Engineer: The target is a fungal peptidylprolyl isomerase: MFRRTIPLGSLRISSHQTLLTRRFHASAFNMGVTKETIKAGDGVNFPKKGDSVTMHYVGTFTKDGGKFDSSRDRGQPFVTKIGVGQVIKGWDEGVPQMSLGEKAKLFITYDYAYGERGHPAGIPPKADLTFEVELLKIN

The starting antibody Fv, with each chain numbered sequentially, is: VH: QVQLVQSGAEVKKPGASVKVSCKAFGYTFTNYYIHWVRQAPGQGLEWVGWINLKSGKTNYAQKFQGRVTMTRDTSISTAYMELSRLRSDDTAVYYCARSSTELLGPMYFDYWGQGTMVTVSS VL: DIQMTQSPSSVSASVGDRVTIACRASQSVGNALNWYQQRPGKAPQLLIYAASILESGVPSRFSGSGSGTDFTLTINSLQPEDFATYYCQQSDYNPTTFGGGTKLEIK

Modelled complex:
Amino acid sequence: MFRRTIPLGSLRISSHQTLLTRRFHASAFNMGVTKETIKAGDGVNFPKKGDSVTMHYVGTFTKDGGKFDSSRDRGQPFVTKIGVGQVIKGWDEGVPQMSLGEKAKLFITYDYAYGERGHPAGIPPKADLTFEVELLKIN
Amino acid sequence: QVQLVQSGAEVKKPGASVKVSCKAFGYTFTNYYIHWVRQAPGQGLEWVGWINLKSGKTNYAQKFQGRVTMTRDTSISTAYMELSRLRSDDTAVYYCARSSTELLGPMYFDYWGQGTMVTVSS
Amino acid sequence: DIQMTQSPSSVSASVGDRVTIACRASQSVGNALNWYQQRPGKAPQLLIYAASILESGVPSRFSGSGSGTDFTLTINSLQPEDFATYYCQQSDYNPTTFGGGTKLEIK
Repeated sequence: MFRRTIPLGSLRISSHQTLLTRRFHASAFNMGVTKETIKAGDGVNFPKKGDSVTMHYVGTFTKDGGKFDSSRDRGQPFVTKIGVGQVIKGWDEGVPQMSLGEKAKLFITYDYAYGERGHPAGIPPKADLTFEVELLKIN
Repeated sequence: QVQLVQSGAEVKKPGASVKVSCKAFGYTFTNYYIHWVRQAPGQGLEWVGWINLKSGKTNYAQKFQGRVTMTRDTSISTAYMELSRLRSDDTAVYYCARSSTELLGPMYFDYWGQGTMVTVSS
Repeated sequence: DIQMTQSPSSVSASVGDRVTIACRASQSVGNALNWYQQRPGKAPQLLIYAASILESGVPSRFSGSGSGTDFTLTINSLQPEDFATYYCQQSDYNPTTFGGGTKLEIK
């Protein structure tokens, strides 16, 4: 929810805080991927290009919150190499920003996900996606 | 070890139906789709459709819509494809292949069954 | 449907040769392009997915490249077991579609 917009010189409303909060939440106009931390990781161990990561995730459509995929529902963590095109671009760019043990939301625009066409297994065209992710293990 | 084992060869007359089975070993069956792909003698590969083994949802190539039915029995880790109103140009090897229901990367078929020859002749 | 055109349709080569096989999609498929090897009388086997990622256990003499519409499979230093038919597959559009195949024969 946005407060009333005021000029930057006003100082009566913390518009900088609102814009930063809005920016972290505003996946509708974001170019690519943004990350919102839910639970901090160790702050020191970050995946590098080519690393194997072990993750849990719940994927939802940003538009309506409908779930399309979940490693938690399958009862198995998801394992992938990161930064090498083995997963969608939003993951390849978003997951390296997470430290070991972190839980986060990744807000991914459709061009960093399945694009204009979607995915035949149930992603519609131009679908922005939200992933709640947890980084369980690196290598 | 992951393995897909298909039922044996079938010889059918035009107008009949055939049901091919694909039994999965060595992995969590319901975490995958099963795709069916056919190959007429001397020809390339043609996708028939998929079944989501958890939900039972199916998606068929338009060419087969109305003639193909894909089902599964999760208690025995087995998928089935039934093709009805057979004609001579349905003669082919029919393969099952799996793909993960993980939607994060591109779809690809990492394991295939050995194939089932279906011959349709008068 | 996306048409996948492979070239050449067949190629003769000798053990030790370097061979390239081209695959062109009728529209961009991003990197959603897979390569399969089919030996005579056998099921296809995955070689490469996502245009360039080798499947586990595939020898490093195989490599894939390209994005969008134009893709290449390269086999460096051919071995006797590499004489087979090779298929590309796009998996970006429904229905998924295969190229017509490239038969690699011993010269």

Analyst: All structures and changes in binding here come from prediction, not measurement.

Engineer: What does heavy Asn31→Glu do in CDR-H1?

Analyst: It gives a predicted loss, so the starting design remains our template. Asn31 rests against target Arg74 and hydrogen-bonds to target Gln76. Glutamate might seem a natural partner for that arginine, but the mutant has no reliable pose to show such a pairing.

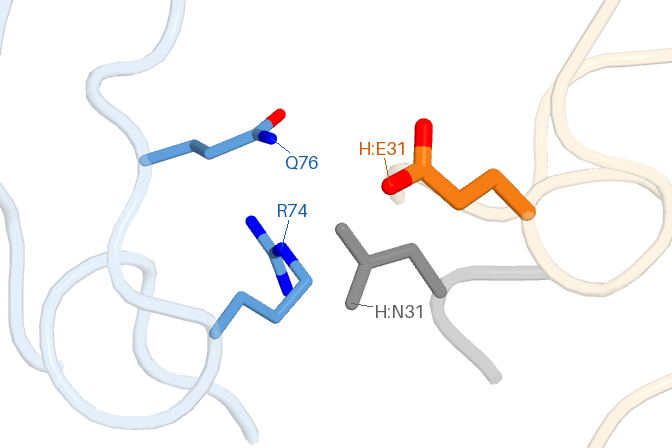
Heavy Asn31→Glu, with the old side chain gray, the new one orange, and target Arg74 and Gln76 blue. In every panel, a dashed line is a polar contact in that particular model; the text counts only contacts that most of the models share.

Engineer: And heavy Leu104→Arg, in CDR-H3?

Analyst: The calculation strongly disfavors it. Leucine sits in a pocket formed by target Tyr57, Phe78, Val87, Ile88, Trp91 and Phe131, while its backbone hydrogen-bonds to target Tyr114. The arginine's placement is uncertain, but burying a charge among such hydrophobic side chains is probably costly.

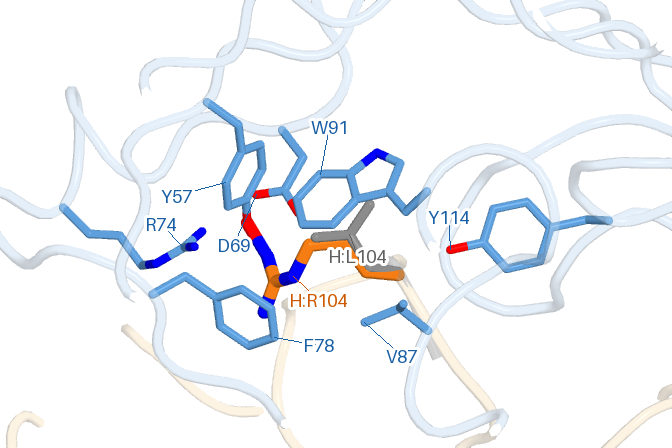
Heavy Leu104→Arg, with target residues including Tyr57, Phe78 and Trp91.

Engineer: How does heavy Pro106→Asn fare in the same loop?

Analyst: It is expected to reduce affinity. Proline only grazes target Gln86, and the asparagine cannot be placed with confidence, so contacts explain little. Proline restricts the backbone and may help hold the loop in shape.

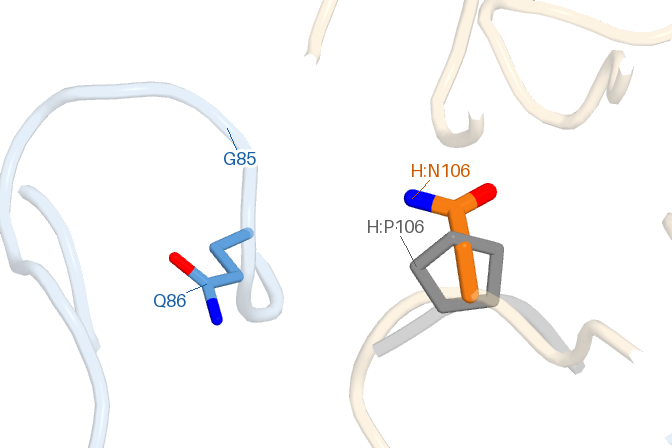
Heavy Pro106→Asn, overlaid on the template's pose near target Gly85 and Gln86.

Engineer: What about light Ser28→Thr in CDR-L1?

Analyst: Predicted binding is essentially unchanged, and serine stays. Either residue just brushes target Arg117. Elsewhere, heavy Trp50 gains packing against target Ala121 and heavy Thr101 a hydrogen bond to target Arg74, without a net benefit.

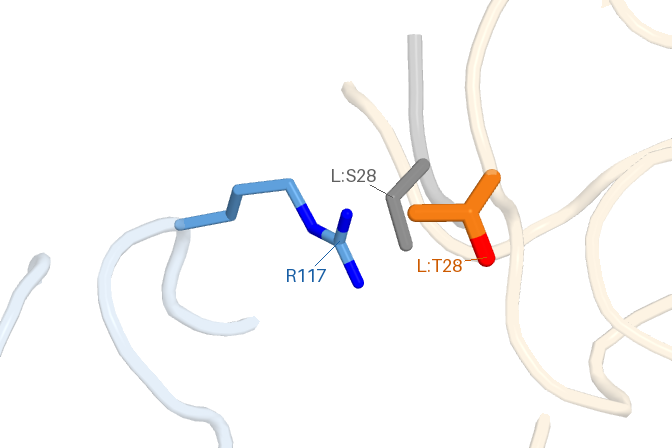
Light Ser28→Thr beside target Arg117.

Engineer: Back in CDR-H3, what comes of heavy Leu103→Tyr?

Analyst: A predicted loss. Leucine lies against target His119 and Ile123, with backbone hydrogen bonds to target Asp69 and Tyr114. A bulky ring may be harder to accommodate there, though this mutant's pose is too uncertain to say.

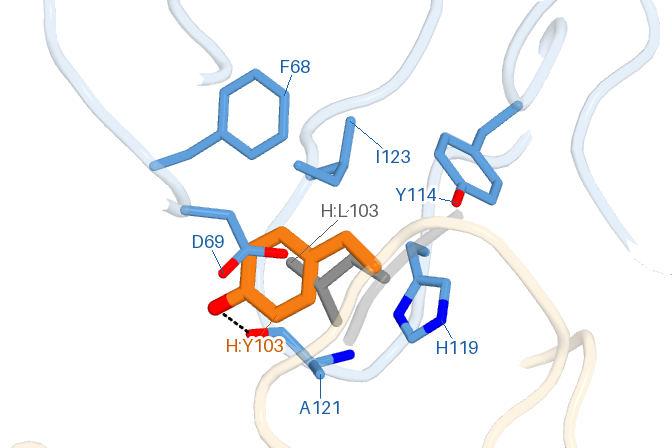
Heavy Leu103→Tyr, with target residues including Asp69, Tyr114, His119 and Ile123.

Engineer: How is heavy Asn31→Leu judged?

Analyst: It is disfavored by the calculation. Leucine is close to asparagine in size, but its side chain cannot hydrogen-bond to target Gln76. That is a plausible cost, although no dependable pose emerges.

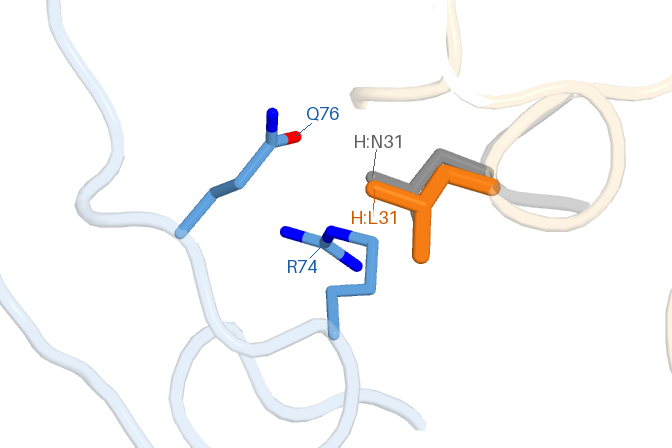
Heavy Asn31→Leu, overlaid on the template's pose beside target Arg74 and Gln76.

Engineer: What happens with light Tyr93→Lys in CDR-L3?

Analyst: Affinity is expected to fall. Tyrosine lies against target Arg117 and hydrogen-bonds to it. Where the lysine settles is unclear, but its positive charge may repel that arginine.

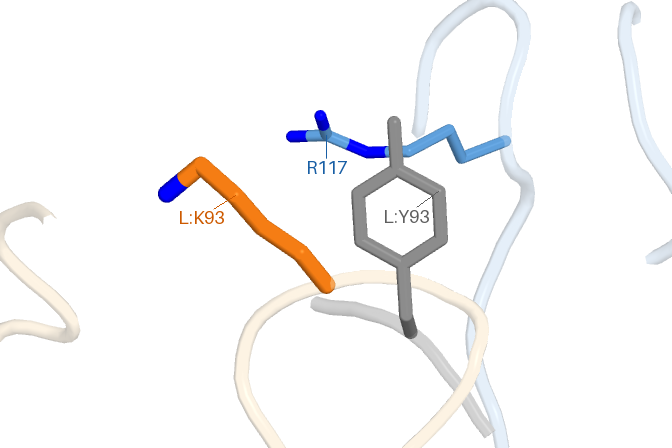
Light Tyr93→Lys beside target Arg117.

Engineer: And heavy Asn31→Tyr?

Analyst: That is a predicted loss too, again without a trustworthy pose. Acidic, aliphatic and aromatic replacements all fall short, suggesting that asparagine's small, neutral amide suits the space beside target Arg74 and Gln76.

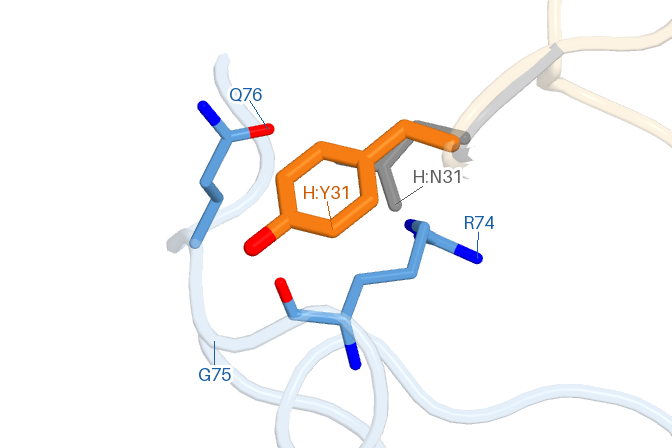
Heavy Asn31→Tyr, overlaid on the template's pose near target Arg74, Gly75 and Gln76.

Engineer: Where does light Tyr93→Ala land?

Analyst: It gives a large predicted gain and becomes the template. Alanine still touches target Arg117, and although the tyrosine's hydrogen bond is gone, light Gln27 now bonds to that arginine. Heavy Leu103 adds contact with target Phe68 and the heavy Gly105 backbone bonds to target Tyr114, while heavy Leu104 loses its packing against target Ile88. A small, uncharged residue may let the loops settle in a way that neither tyrosine nor lysine allows.

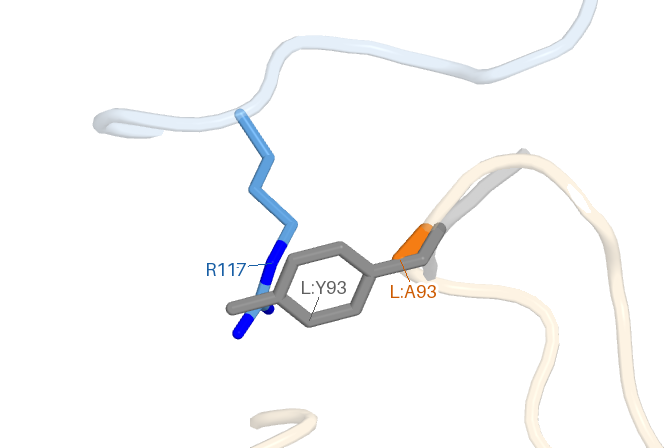
Light Tyr93→Ala beside target Arg117.

Engineer: On that template, what does heavy Trp50→Leu do in CDR-H2?

Analyst: The calculation is about neutral, so tryptophan stays. It only skims target Pro120 and Ala121, whereas leucine packs against Ala121. Heavy Asn59 gains a hydrogen bond to the target Pro120 backbone, and heavy Thr101 to target Arg74. However, heavy Leu104 and Gly105 lose their backbone bonds to target Tyr114, and Leu104 trades a backbone bond with target Ile88 for packing. These changes may cancel out.

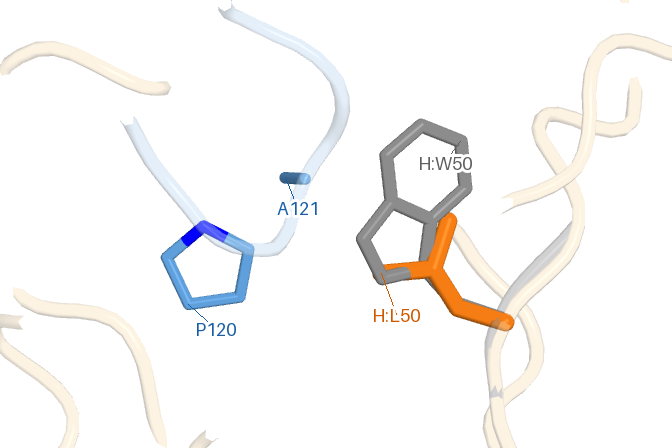
Heavy Trp50→Leu near target Pro120 and Ala121, with the template overlaid on the mutant's pose.

Engineer: How about heavy Gly105→Leu in CDR-H3?

Analyst: It is expected to reduce affinity. Leucine reaches target Phe78, but glycine's backbone bond to target Tyr114 disappears, and heavy Leu104 again exchanges its backbone bond with target Ile88 for packing. Glycine probably permits a loop shape worth more than the added hydrophobic contact.

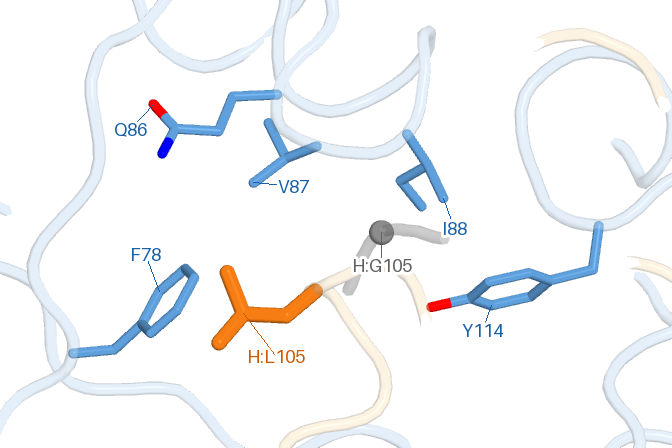
Heavy Gly105→Leu, with target residues including Phe78, Ile88 and Tyr114.

Engineer: Further along that loop, what of heavy Phe109→Leu?

Analyst: The calculation favors it, and the swap joins the template. Neither residue keeps a steady contact with the target, but heavy Met107 now leans on target His119. The effect looks indirect, perhaps through the way the base of the loop packs.

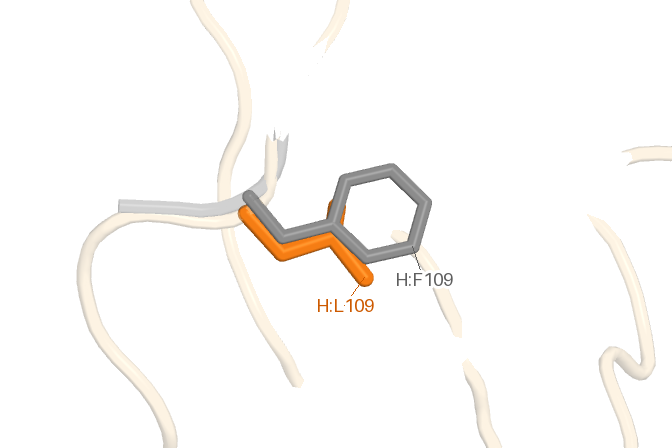
Heavy Phe109→Leu, with no target residue near enough to draw.

Engineer: What does heavy Leu103→Tyr give in this background?

Analyst: Once more, a predicted loss. Tyrosine keeps leucine's packing with target Phe68, Asp69, His119 and Ile123, along with its backbone bonds. It also touches target Ala121 and hydrogen-bonds to that backbone, yet heavy Met107 loses contact with target His119. The ring may crowd this patch, though the contacts alone don't settle it.

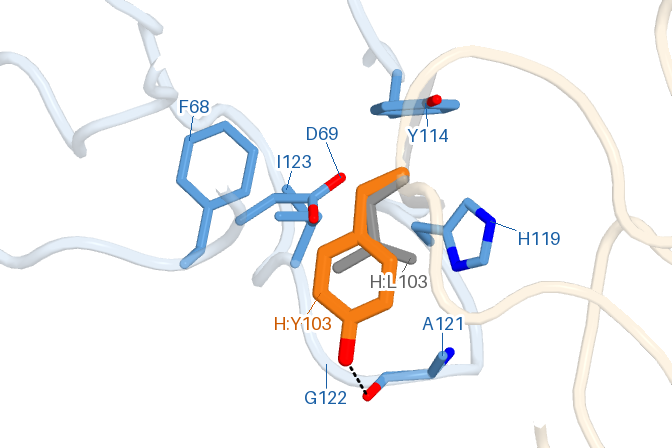
Heavy Leu103→Tyr, with target residues including Phe68, His119, Ala121 and Ile123.

Engineer: And light Thr96→Phe in CDR-L3?

Analyst: It is expected to enhance affinity and is carried into the template. Threonine has no lasting contact with the target, while phenylalanine reaches target Pro120, and heavy Met107 adds packing against target Ala121. Aromatic rings pair well with proline, which probably helps here.

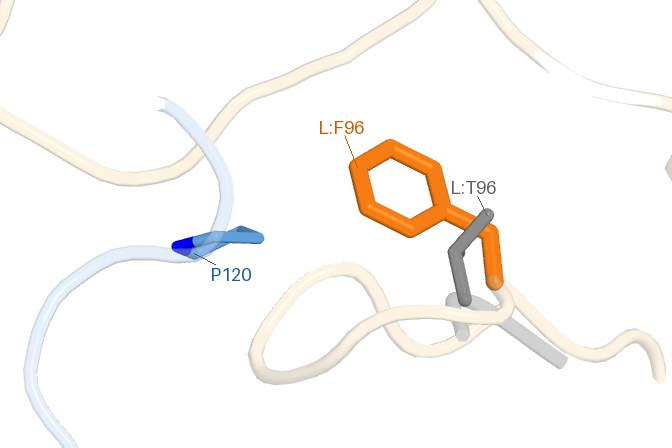
Light Thr96→Phe beside target Pro120.

Engineer: How does heavy Leu103→Lys compare?

Analyst: Predicted binding is about level, so the template keeps leucine. Lysine preserves the backbone bonds and the packing with target Phe68, Asp69 and Ile123. It touches target Ala121 instead of His119 and hydrogen-bonds to the Phe68 backbone, while light Gln27 loses its bond to target Arg117. Its flexible hydrocarbon stem may stand in for leucine more easily than a rigid ring can.

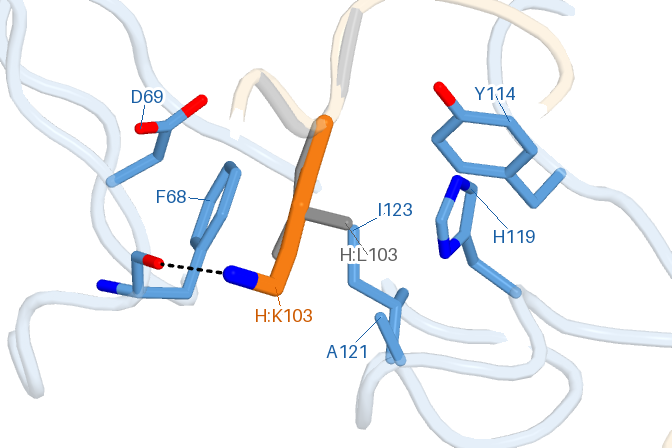
Heavy Leu103→Lys, with target residues including Phe68, Asp69, Ala121 and Ile123.

Engineer: What is the result for heavy Leu104→Phe?

Analyst: A large predicted loss. The ring retains contact with target Tyr57, Phe78, Trp91 and Phe131 and adds packing against Val87 and Ile88, but leucine's backbone bonds to target Ile88 and Tyr114 vanish. So do the bonds from heavy Leu103 to target Asp69, heavy Gly105 to target Tyr114, and light Gln27 to target Arg117. New bonds from heavy Asn31, Tyr33 and Leu103 apparently fail to compensate. The larger side chain likely pushes the loop out of position.

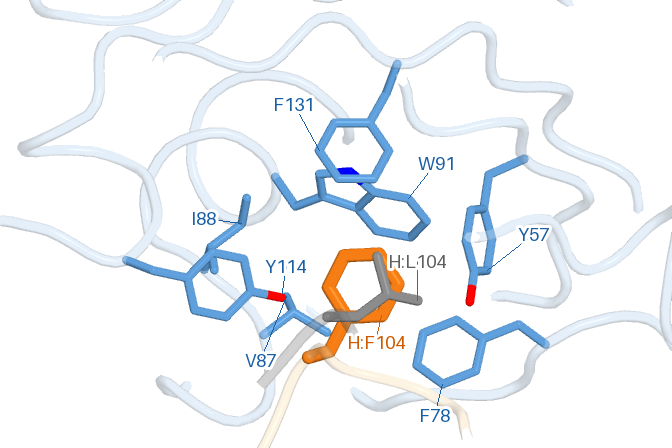
Heavy Leu104→Phe, with target residues including Tyr57, Ile88, Trp91 and Tyr114.

Engineer: Which design ranks highest overall?

Analyst: The mutant with light Tyr93→Ala + heavy Phe109→Leu + light Thr96→Phe. The calculation favors it strongly over the start and models its interface with confidence. Its sequence is: VH: QVQLVQSGAEVKKPGASVKVSCKAFGYTFTNYYIHWVRQAPGQGLEWVGWINLKSGKTNYAQKFQGRVTMTRDTSISTAYMELSRLRSDDTAVYYCARSSTELLGPMYLDYWGQGTMVTVSS VL: DIQMTQSPSSVSASVGDRVTIACRASQSVGNALNWYQQRPGKAPQLLIYAASILESGVPSRFSGSGSGTDFTLTINSLQPEDFATYYCQQSDANPFTFGGGTKLEIK

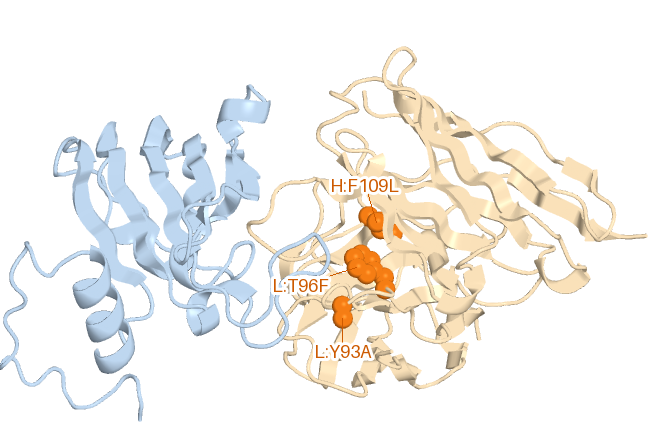
The final complex, with the target pale blue, the binder pale orange, and side chains that differ from the start as orange spheres.

Engineer: So what does this target want from a binder?

Analyst: The predictions favor an interface centered on CDR-H3, with heavy Leu104 in the hydrophobic pocket and the loop's backbone bonded to target Asp69, Ile88 and Tyr114. They prefer leucine or lysine at heavy 103, glycine at 105, proline at 106, and leucine over phenylalanine at 109.

Around that center, the favored design keeps heavy Asn31 bonded to target Gln76 and light Tyr49 to target Gln86, with salt bridges from heavy Glu102 to target Arg74 and from light Asp92 to target Arg117. Of these, only Asn31 is compared with alternatives. The predictions also favor a small, neutral residue at light 93 and an aromatic ring at light 96 against target Pro120.

They disfavor arginine or phenylalanine in the pocket, tyrosine at heavy 103 and lysine at light 93. Extra packing appears to be a poor trade when it costs CDR-H3 its backbone hydrogen bonds.